# Designing a minibinder against (R)-specific enoyl-CoA hydratase

The target is a bacterial (R)-specific enoyl-CoA hydratase.

Target sequence: MKKIKVGETYTQDVRYTQANVDMFAKISGDNNPIHIDADYASKTPFGKPIVHGFFAGAIFSKVFGTQWPGEGTIYMFQDMAFLAPVFVENDYIAKFEVIEINEEKHRGVIKCTLEDHQGKIIITGQAKLMHKEKF

Starting binder sequence: SKFYEALASDFYEAEMYSGSEEEVIKFMENDVERAVKENFSLEEAEALYKLFKNMYKWFKKDEKEYSKEFIETVKKLAEKAKKILEEKKAQ

Computed backbone of the complex, before any changes:
Amino acid sequence: MKKIKVGETYTQDVRYTQANVDMFAKISGDNNPIHIDADYASKTPFGKPIVHGFFAGAIFSKVFGTQWPGEGTIYMFQDMAFLAPVFVENDYIAKFEVIEINEEKHRGVIKCTLEDHQGKIIITGQAKLMHKEKF
Amino acid sequence: SKFYEALASDFYEAEMYSGSEEEVIKFMENDVERAVKENFSLEEAEALYKLFKNMYKWFKKDEKEYSKEFIETVKKLAEKAKKILEEKKAQ
């Protein structure tokens, strides 16, 4: 099985819908009208509903747990800065880079971003993962 | 619109990163200057005014957290954006 190396990268295209946002609001209980009430949001500087920051960041968890490193990943730490609003029906790119590996403890530090197509950083942060076979 | 979303994104960066009244005013003044220099379309002028009107309402709701001068300046800039829009409608 091929091990992940420092400097290795991964990408994932992502797009959010209002139906996705409404479902996350229901499951999470985060019913702030800025996410789900178009009339309310139209009266804010955002002008329309925005995606919950944690829901947008959930793409990192989907990638780590299902794709890269994949099954067997233990998610130990994540920080996130929310630098710009995330709007539905927009194409974003989640980008990942391995910045550190501890082989003895089977741990990796991964830089994570969510970007728009023009390269604007929307979300940035780092994850710390464990994977007994991939790190 | 995508134009409005871009303006709202820039507002968010100005408000969240600096947190200073000066940077918010600079953002608004720059956009008003752009509206004239780049000869904004009717739709772009509508978006600018909508954003500035919504910004005024947003800050007004918590006006005790801001200087009176800031709130008055935001209002004046929203009125300036409105005038630009009215001039475009007259064309």
């Amino acid at each position: 099985m091929k091990k992940i190396k420092v400097g290795e990268t991964y990408t994932q295209d992502v797009r959010y819908t209002q139906a996705n946002v409404d479902m996350f609001a229901k499951i999470s209980g985060d019913n702030n009208p800025i996410h789900i009430d178009a009339d309310y949001a139209s009266k804010t500087p955002f002008g329309k509903p925005i995606v919950h920051g944690f829901f947008a960041g959930a793409i990192f968890s989907k990638v780590f747990g299902t794709q890269w490193p994949g099954e067997g990943t233990i998610y130990m730490f994540q920080d996130m800065a929310f630098l710009a609003p995330v709007f539905v029906e927009n194409d974003y790119i989640a980008k990942f880079e391995v910045i550190e590996i501890n082989e003895e403890k089977h741990r990796g530090v991964i830089k994570c971003t969510l970007e728009d197509h023009q390269g604007k950083i929307i979300i940035t942060g780092q994850a710390k993962l464990m994977h007994k076979e991939k790190f | 619109s995508k134009f409005y979303e871009a303006l709202a994104s820039d507002f968010y960066e100005a408000e969240m990163y600096s947190g200073s009244e000066e940077e918010v005013i600079k953002f608004m003044e720059n956009d008003v200057e752009r509206a004239v220099k780049e000869n904004f379309s009717l739709e772009e002028a509508e978006a600018l005014y909508k954003l500035f009107k919504n910004m005024y309402k947003w800050f007004k709701k918590d006006e005790k957290e801001y200087s009176k001068e800031f709130i008055e300046t935001v209002k004046k800039l929203a009125e300036k954006a409105k005038k630009i829009l009215e001039e475009k409608k007259a064309q």

All structures and outcomes here are computed predictions, and none is an experimental measurement.

1. A8I, in the binder's first helix, sharply decreases predicted affinity. In the starting design, which is the first baseline, Ala8 rests against the target's Phe46. With isoleucine there, the binder cannot be placed on the target with confidence. A likely reason is that the helix lies too close to Phe46 to admit a larger, branched side chain. The baseline is unchanged.

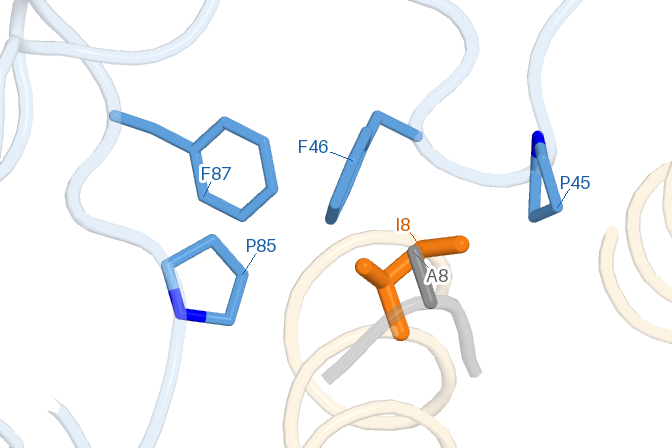
A8I near target residues Pro45, Phe46, Pro85 and Phe87, with the old side chain in gray, the new one in orange and the target's residues in blue. Dashes in these pictures mark polar contacts in a single prediction; the text goes by what most predictions agree on, which may be fewer bonds.

2. M16V, further along helix 1, is predicted to be beneficial. Neither methionine nor valine makes a lasting contact with the target, but the binder's Tyr12, one turn away, gains side-chain packing against target Phe82. The benefit may therefore be indirect, arising from how Tyr12 settles. M16V enters the baseline.

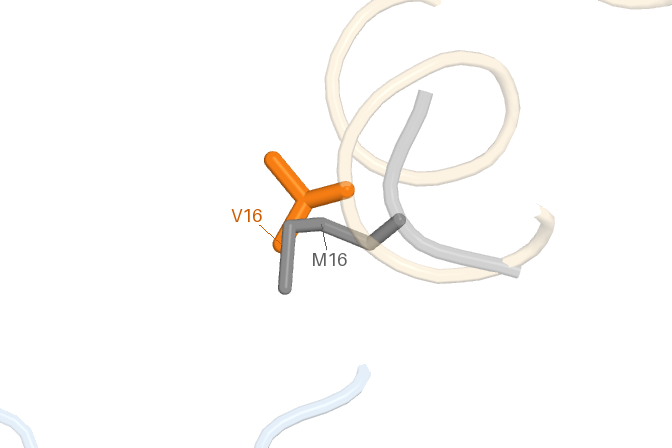
M16V, with no target residue near enough to be drawn.

3. A8I, now in the design carrying Val16, again gives a much poorer predicted binder. Alanine's contact with target Phe46 gives way to a complex with no reliable arrangement. The same result in both backgrounds supports the idea that space here is tight, and Ala8 stays.

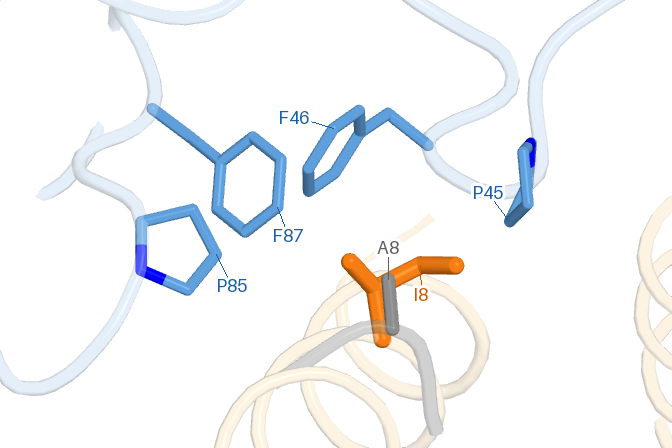
A8I with the target's Pro45, Phe46, Pro85 and Phe87.

4. The K2G/N54Q variant is predicted to bind more weakly. Lys2, in helix 1, hydrogen-bonds to the target's Asn90 and the backbone of Glu89, whereas glycine holds no contact. Asn54, in helix 3, hydrogen-bonds to the backbone of target Ser42 and Thr44. Glutamine still touches target Lys43, Thr44 and Pro45 but loses those bonds, perhaps because its extra methylene displaces the amide. Binder Glu5, Ser9 and Tyr12 also lose interactions. The cost cannot be divided between the substitutions, and neither is kept.

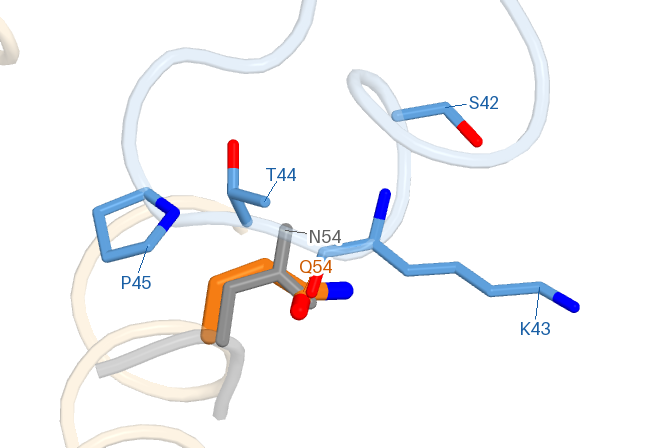
N54Q beside target Ser42, Lys43, Thr44 and Pro45.

5. M55D, in helix 3, is predicted to be strongly deleterious. Met55 lies against the ring of target Pro45, which aspartate only grazes. Binder Tyr4 also loses its packing against that proline, Tyr12 its packing against target Phe82, and Lys2 its hydrogen bond to target Asn90. A short, charged side chain probably suits this nonpolar surface poorly, since it would shed water without gaining a polar partner. Met55 is retained.

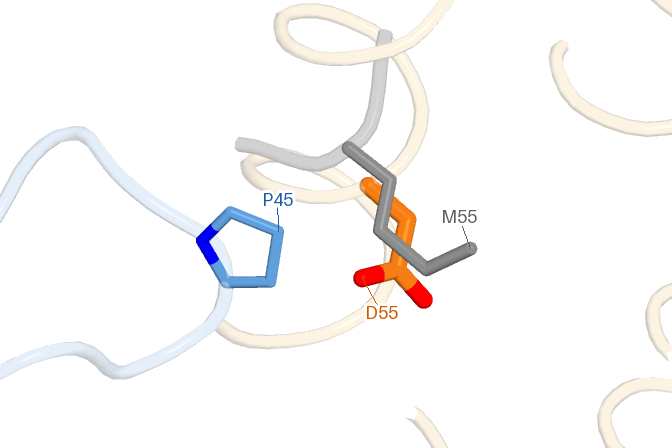
M55D next to the target's Pro45.

6. With N54T/M55A, predicted affinity decreases greatly. The baseline uses Asn54 to bond to the target backbone at Ser42 and Thr44, and Met55 to cover Pro45. The variant has no dependable bound structure from which to read new contacts. Both side chains become shorter and may no longer reach the loop, although their separate effects are unknown. The pair is discarded.

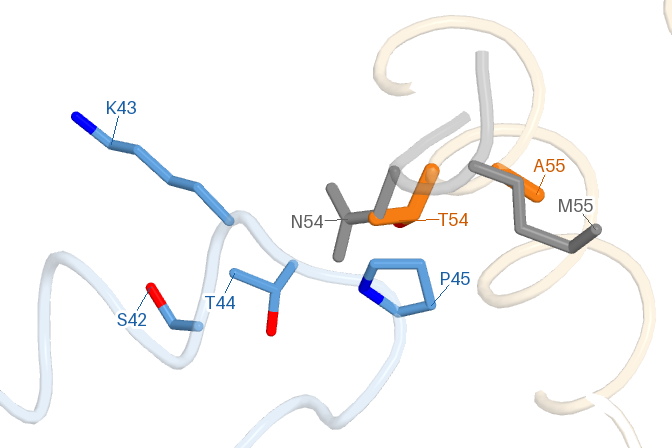
N54T/M55A along the target stretch from Ser42 to Pro45.

7. S9T/L51F yields a better predicted binder. In helix 1, Ser9 touches target Pro85, and threonine, with its added methyl group, also lies against Lys120. In helix 3, phenylalanine takes over leucine's contact with target Pro45, and aromatic rings often pair well with proline. Either substitution, or both, could supply the gain. It comes even though binder Asp10 loses its salt bridge to Lys120 and Glu5 its packing against target Lys48. Both substitutions join M16V in the baseline.

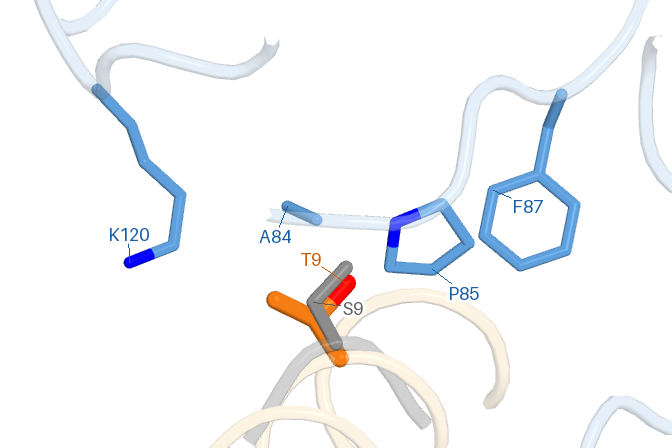
S9T with target Ala84, Pro85, Phe87 and Lys120.

8. E5T, in helix 1, causes a large decrease in predicted affinity. Glu5 forms a salt bridge with target Lys48, hydrogen-bonds to Asn90 and leans on Phe87. Threonine keeps only the Phe87 contact, and binder Lys2 loses its hold on Asn90 too. The position appears to need glutamate's reach and negative charge, and Glu5 remains.

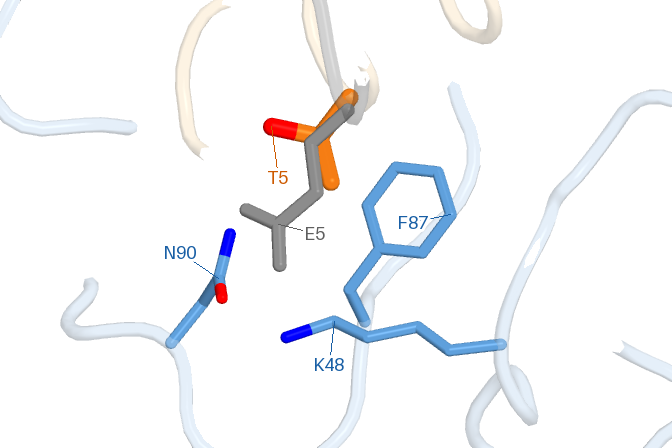
E5T among the target's Lys48, Phe87 and Asn90.

9. The F51L/N54Q variant is predicted to bind much more weakly. Leucine still meets target Pro45, but Gln54 touches only Lys43 and lacks asparagine's bonds to the backbone of Ser42 and Thr44. Binder Lys2 and Tyr4 lose some packing, while Glu5 regains some. Those backbone bonds also vanish in step 4, which casts suspicion on N54Q, but neither step tests it alone. The baseline stands.

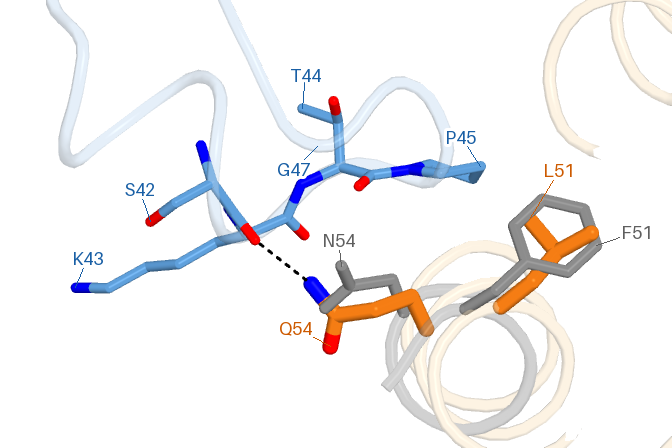
F51L/N54Q with target Ser42, Lys43, Thr44, Pro45 and Gly47.

10. Y12F, in helix 1, is predicted to be highly deleterious. Tyr12 nestles against target Phe46 and the run from Phe82 to Pro85, and hydrogen-bonds to the Phe82 backbone. Phenylalanine lacks the hydroxyl for that bond and touches only Pro45, Phe46 and Pro85. Binder Ala8, Thr9 and Phe11 lose packing, and new interactions from Tyr4, Glu5 and Asp10 do not compensate. The hydroxyl plausibly fixes the ring in place and so helps seat the whole helix. Tyr12 is kept.

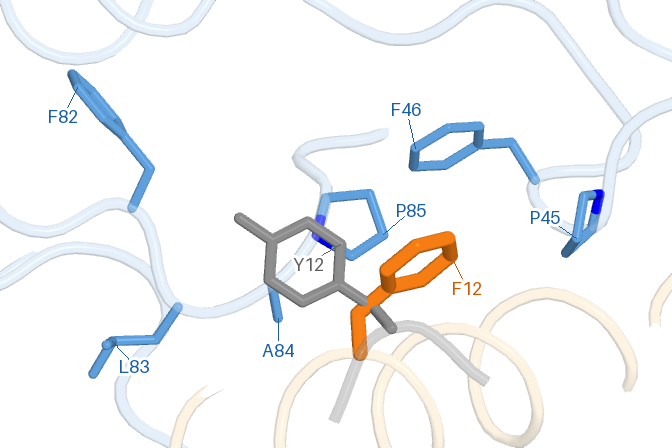
Y12F with target Pro45, Phe46 and Phe82 through Pro85.

11. S1G/T9S decreases predicted affinity. Binder position 1 has no persistent target contact as either serine or glycine. Thr9 sits against target Pro85 and Lys120, while serine merely brushes these and Ala84. The missing methyl is the more obvious explanation and agrees with step 7, though an effect of S1G cannot be excluded. Neither substitution is carried forward.

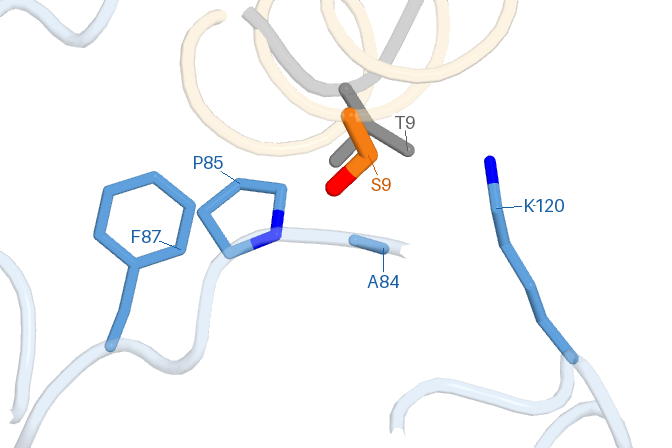
T9S near the target's Ala84, Pro85, Phe87 and Lys120.

12. Y4L, in helix 1, is predicted to be about neutral. Tyr4 hydrogen-bonds to the backbone of target Pro45 and lies across Pro45, Phe46 and Gly47, yet leucine maintains none of this. Elsewhere, binder Asn54 gains contact with Pro45 and Trp58 loses contact with target Thr44. The contacts do not explain why the loss costs so little. The baseline keeps Tyr4.

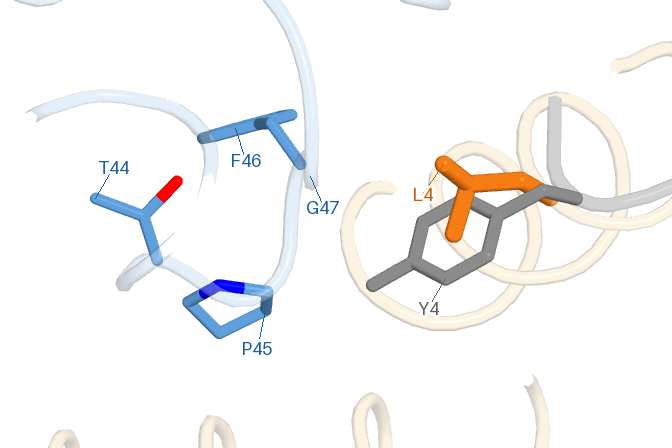
Y4L beside target Thr44, Pro45, Phe46 and Gly47.

13. Y12R makes a far poorer predicted binder. Arginine retains contact with target Ala84 and Pro85 but gives up Phe46, Phe82 and Leu83, along with the backbone hydrogen bond. As in step 10, binder Ala8 and Thr9 lose packing while Tyr4, Glu5 and Asp10 gain interactions. A flexible, charged chain seems unable to replace a flat ring in this largely nonpolar site, and it is not adopted.

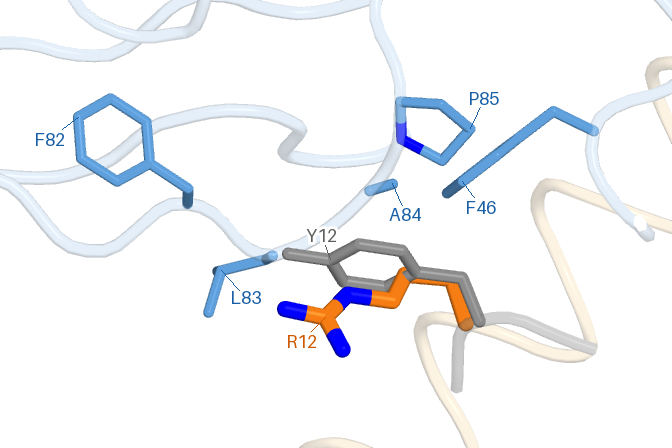
Y12R with target Phe46 and Phe82 through Pro85.

14. With Y12W, the design is predicted to bind far more weakly. Tryptophan touches target Phe46 and Pro85 but loses Phe82, Leu83 and Ala84, and its ring NH does not reproduce tyrosine's hydrogen bond. Binder Ala8 and Thr9 again lose packing, despite gains at Glu5, Asp10 and Val16. Taken with Y12F, this suggests that an aromatic ring is insufficient without a suitably placed hydroxyl. Tyr12 stays.

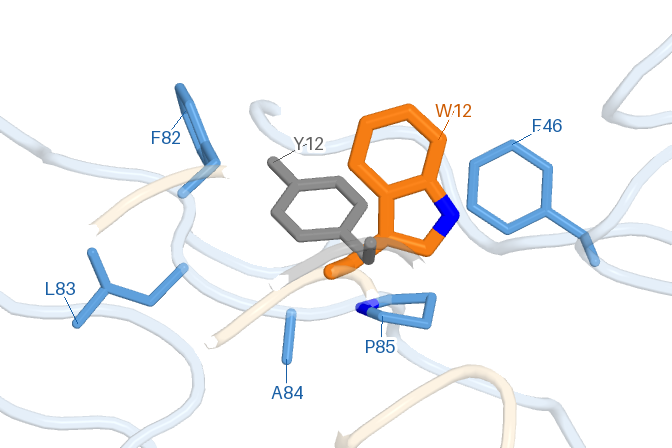
Y12W among the target's Phe46, Phe82, Leu83, Ala84 and Pro85.

15. Y17L, in helix 1, increases predicted affinity. In the baseline, Tyr17 contacts target Leu83 and hydrogen-bonds to the Phe82 backbone. Leucine keeps only the Leu83 contact. It may fit that aliphatic neighbor better, or avoid the cost of stripping water from a hydroxyl, but the contacts alone do not account for the gain. Y17L is added to the baseline.

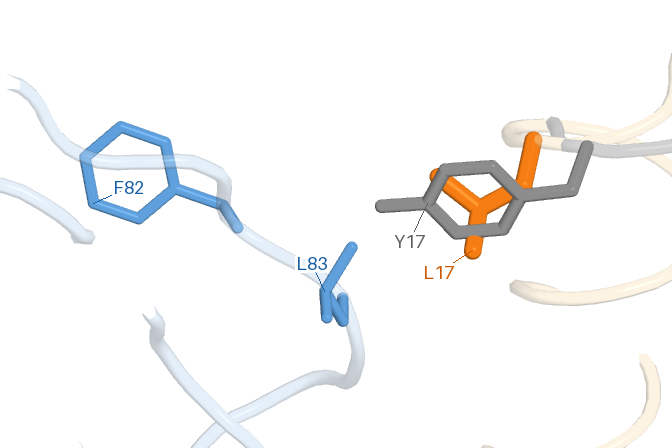
Y17L next to target Phe82 and Leu83.

16. Y12K is predicted to be severely deleterious. In place of tyrosine's fit against target Phe46 and Phe82 through Pro85, there is no trustworthy binding arrangement. Like the other replacements here, lysine lacks the combination of ring and hydroxyl that the site appears to need. The baseline is retained.

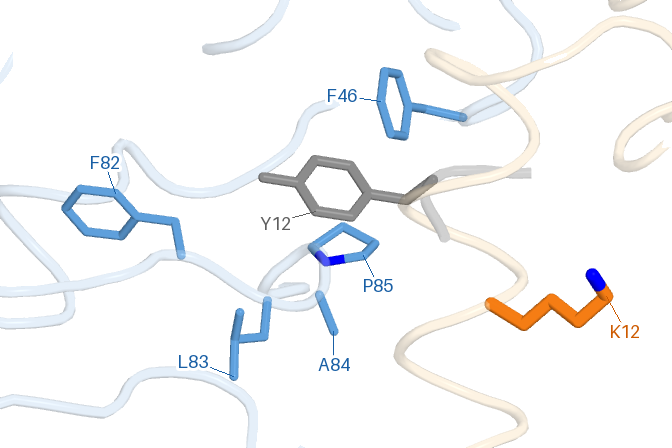
Y12K, with the variant overlaid on the earlier design's pose, near target Phe46 and Phe82 through Pro85.

17. I71L, in helix 4, leaves predicted affinity essentially unchanged. Neither side chain keeps contact with the target, so little effect is expected from exchanging these similar hydrophobic residues. The baseline keeps Ile71.

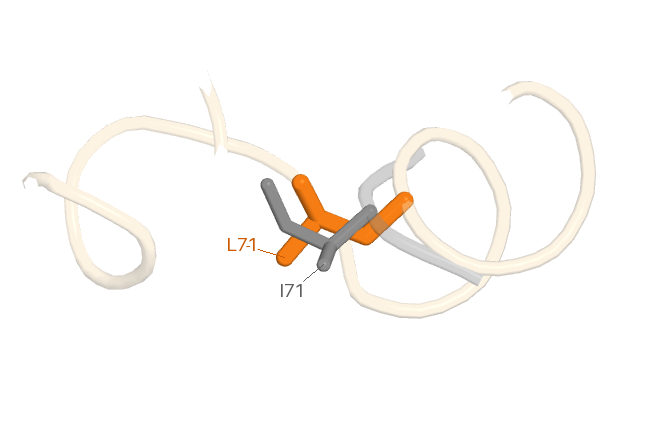
I71L, with no target residue close enough to show.

The best design overall carries S9T/M16V/Y17L/L51F. It is predicted to bind much more tightly than the starting design, and its interface is modelled with confidence.

Final binder sequence: SKFYEALATDFYEAEVLSGSEEEVIKFMENDVERAVKENFSLEEAEALYKFFKNMYKWFKKDEKEYSKEFIETVKKLAEKAKKILEEKKAQ

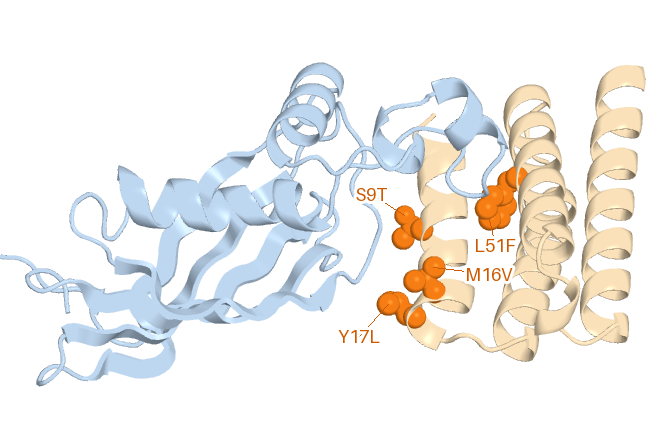
The whole final complex, with the target in pale blue, the binder in pale orange and the side chains of S9T/M16V/Y17L/L51F as orange spheres.

The predictions favor a binder whose helix 1 lies closely against target Phe46 and the segment from Phe82 to Pro85. Binder position 12 needs tyrosine, apparently for both its ring and its bond to the Phe82 backbone. Position 8 favors a small side chain such as alanine, and position 5 a glutamate that reaches target Lys48 and Asn90. Valine at 16 and leucine at 17 each improve predicted affinity, while position 4 tolerates leucine despite tyrosine's extensive contacts.

From helix 3, the predictions favor nonpolar cover for target Pro45, most clearly by Met55, and probably an asparagine at 54 to bond to that loop's backbone. Binder Trp58 also touches the loop but is untested. Thr9 and Phe51 are favored together, with their individual shares unresolved. The changes to avoid are branched bulk at binder position 8, a short neutral residue at 5, a negative charge at 55, any of the tested replacements for Tyr12 and, less certainly, replacement of Asn54.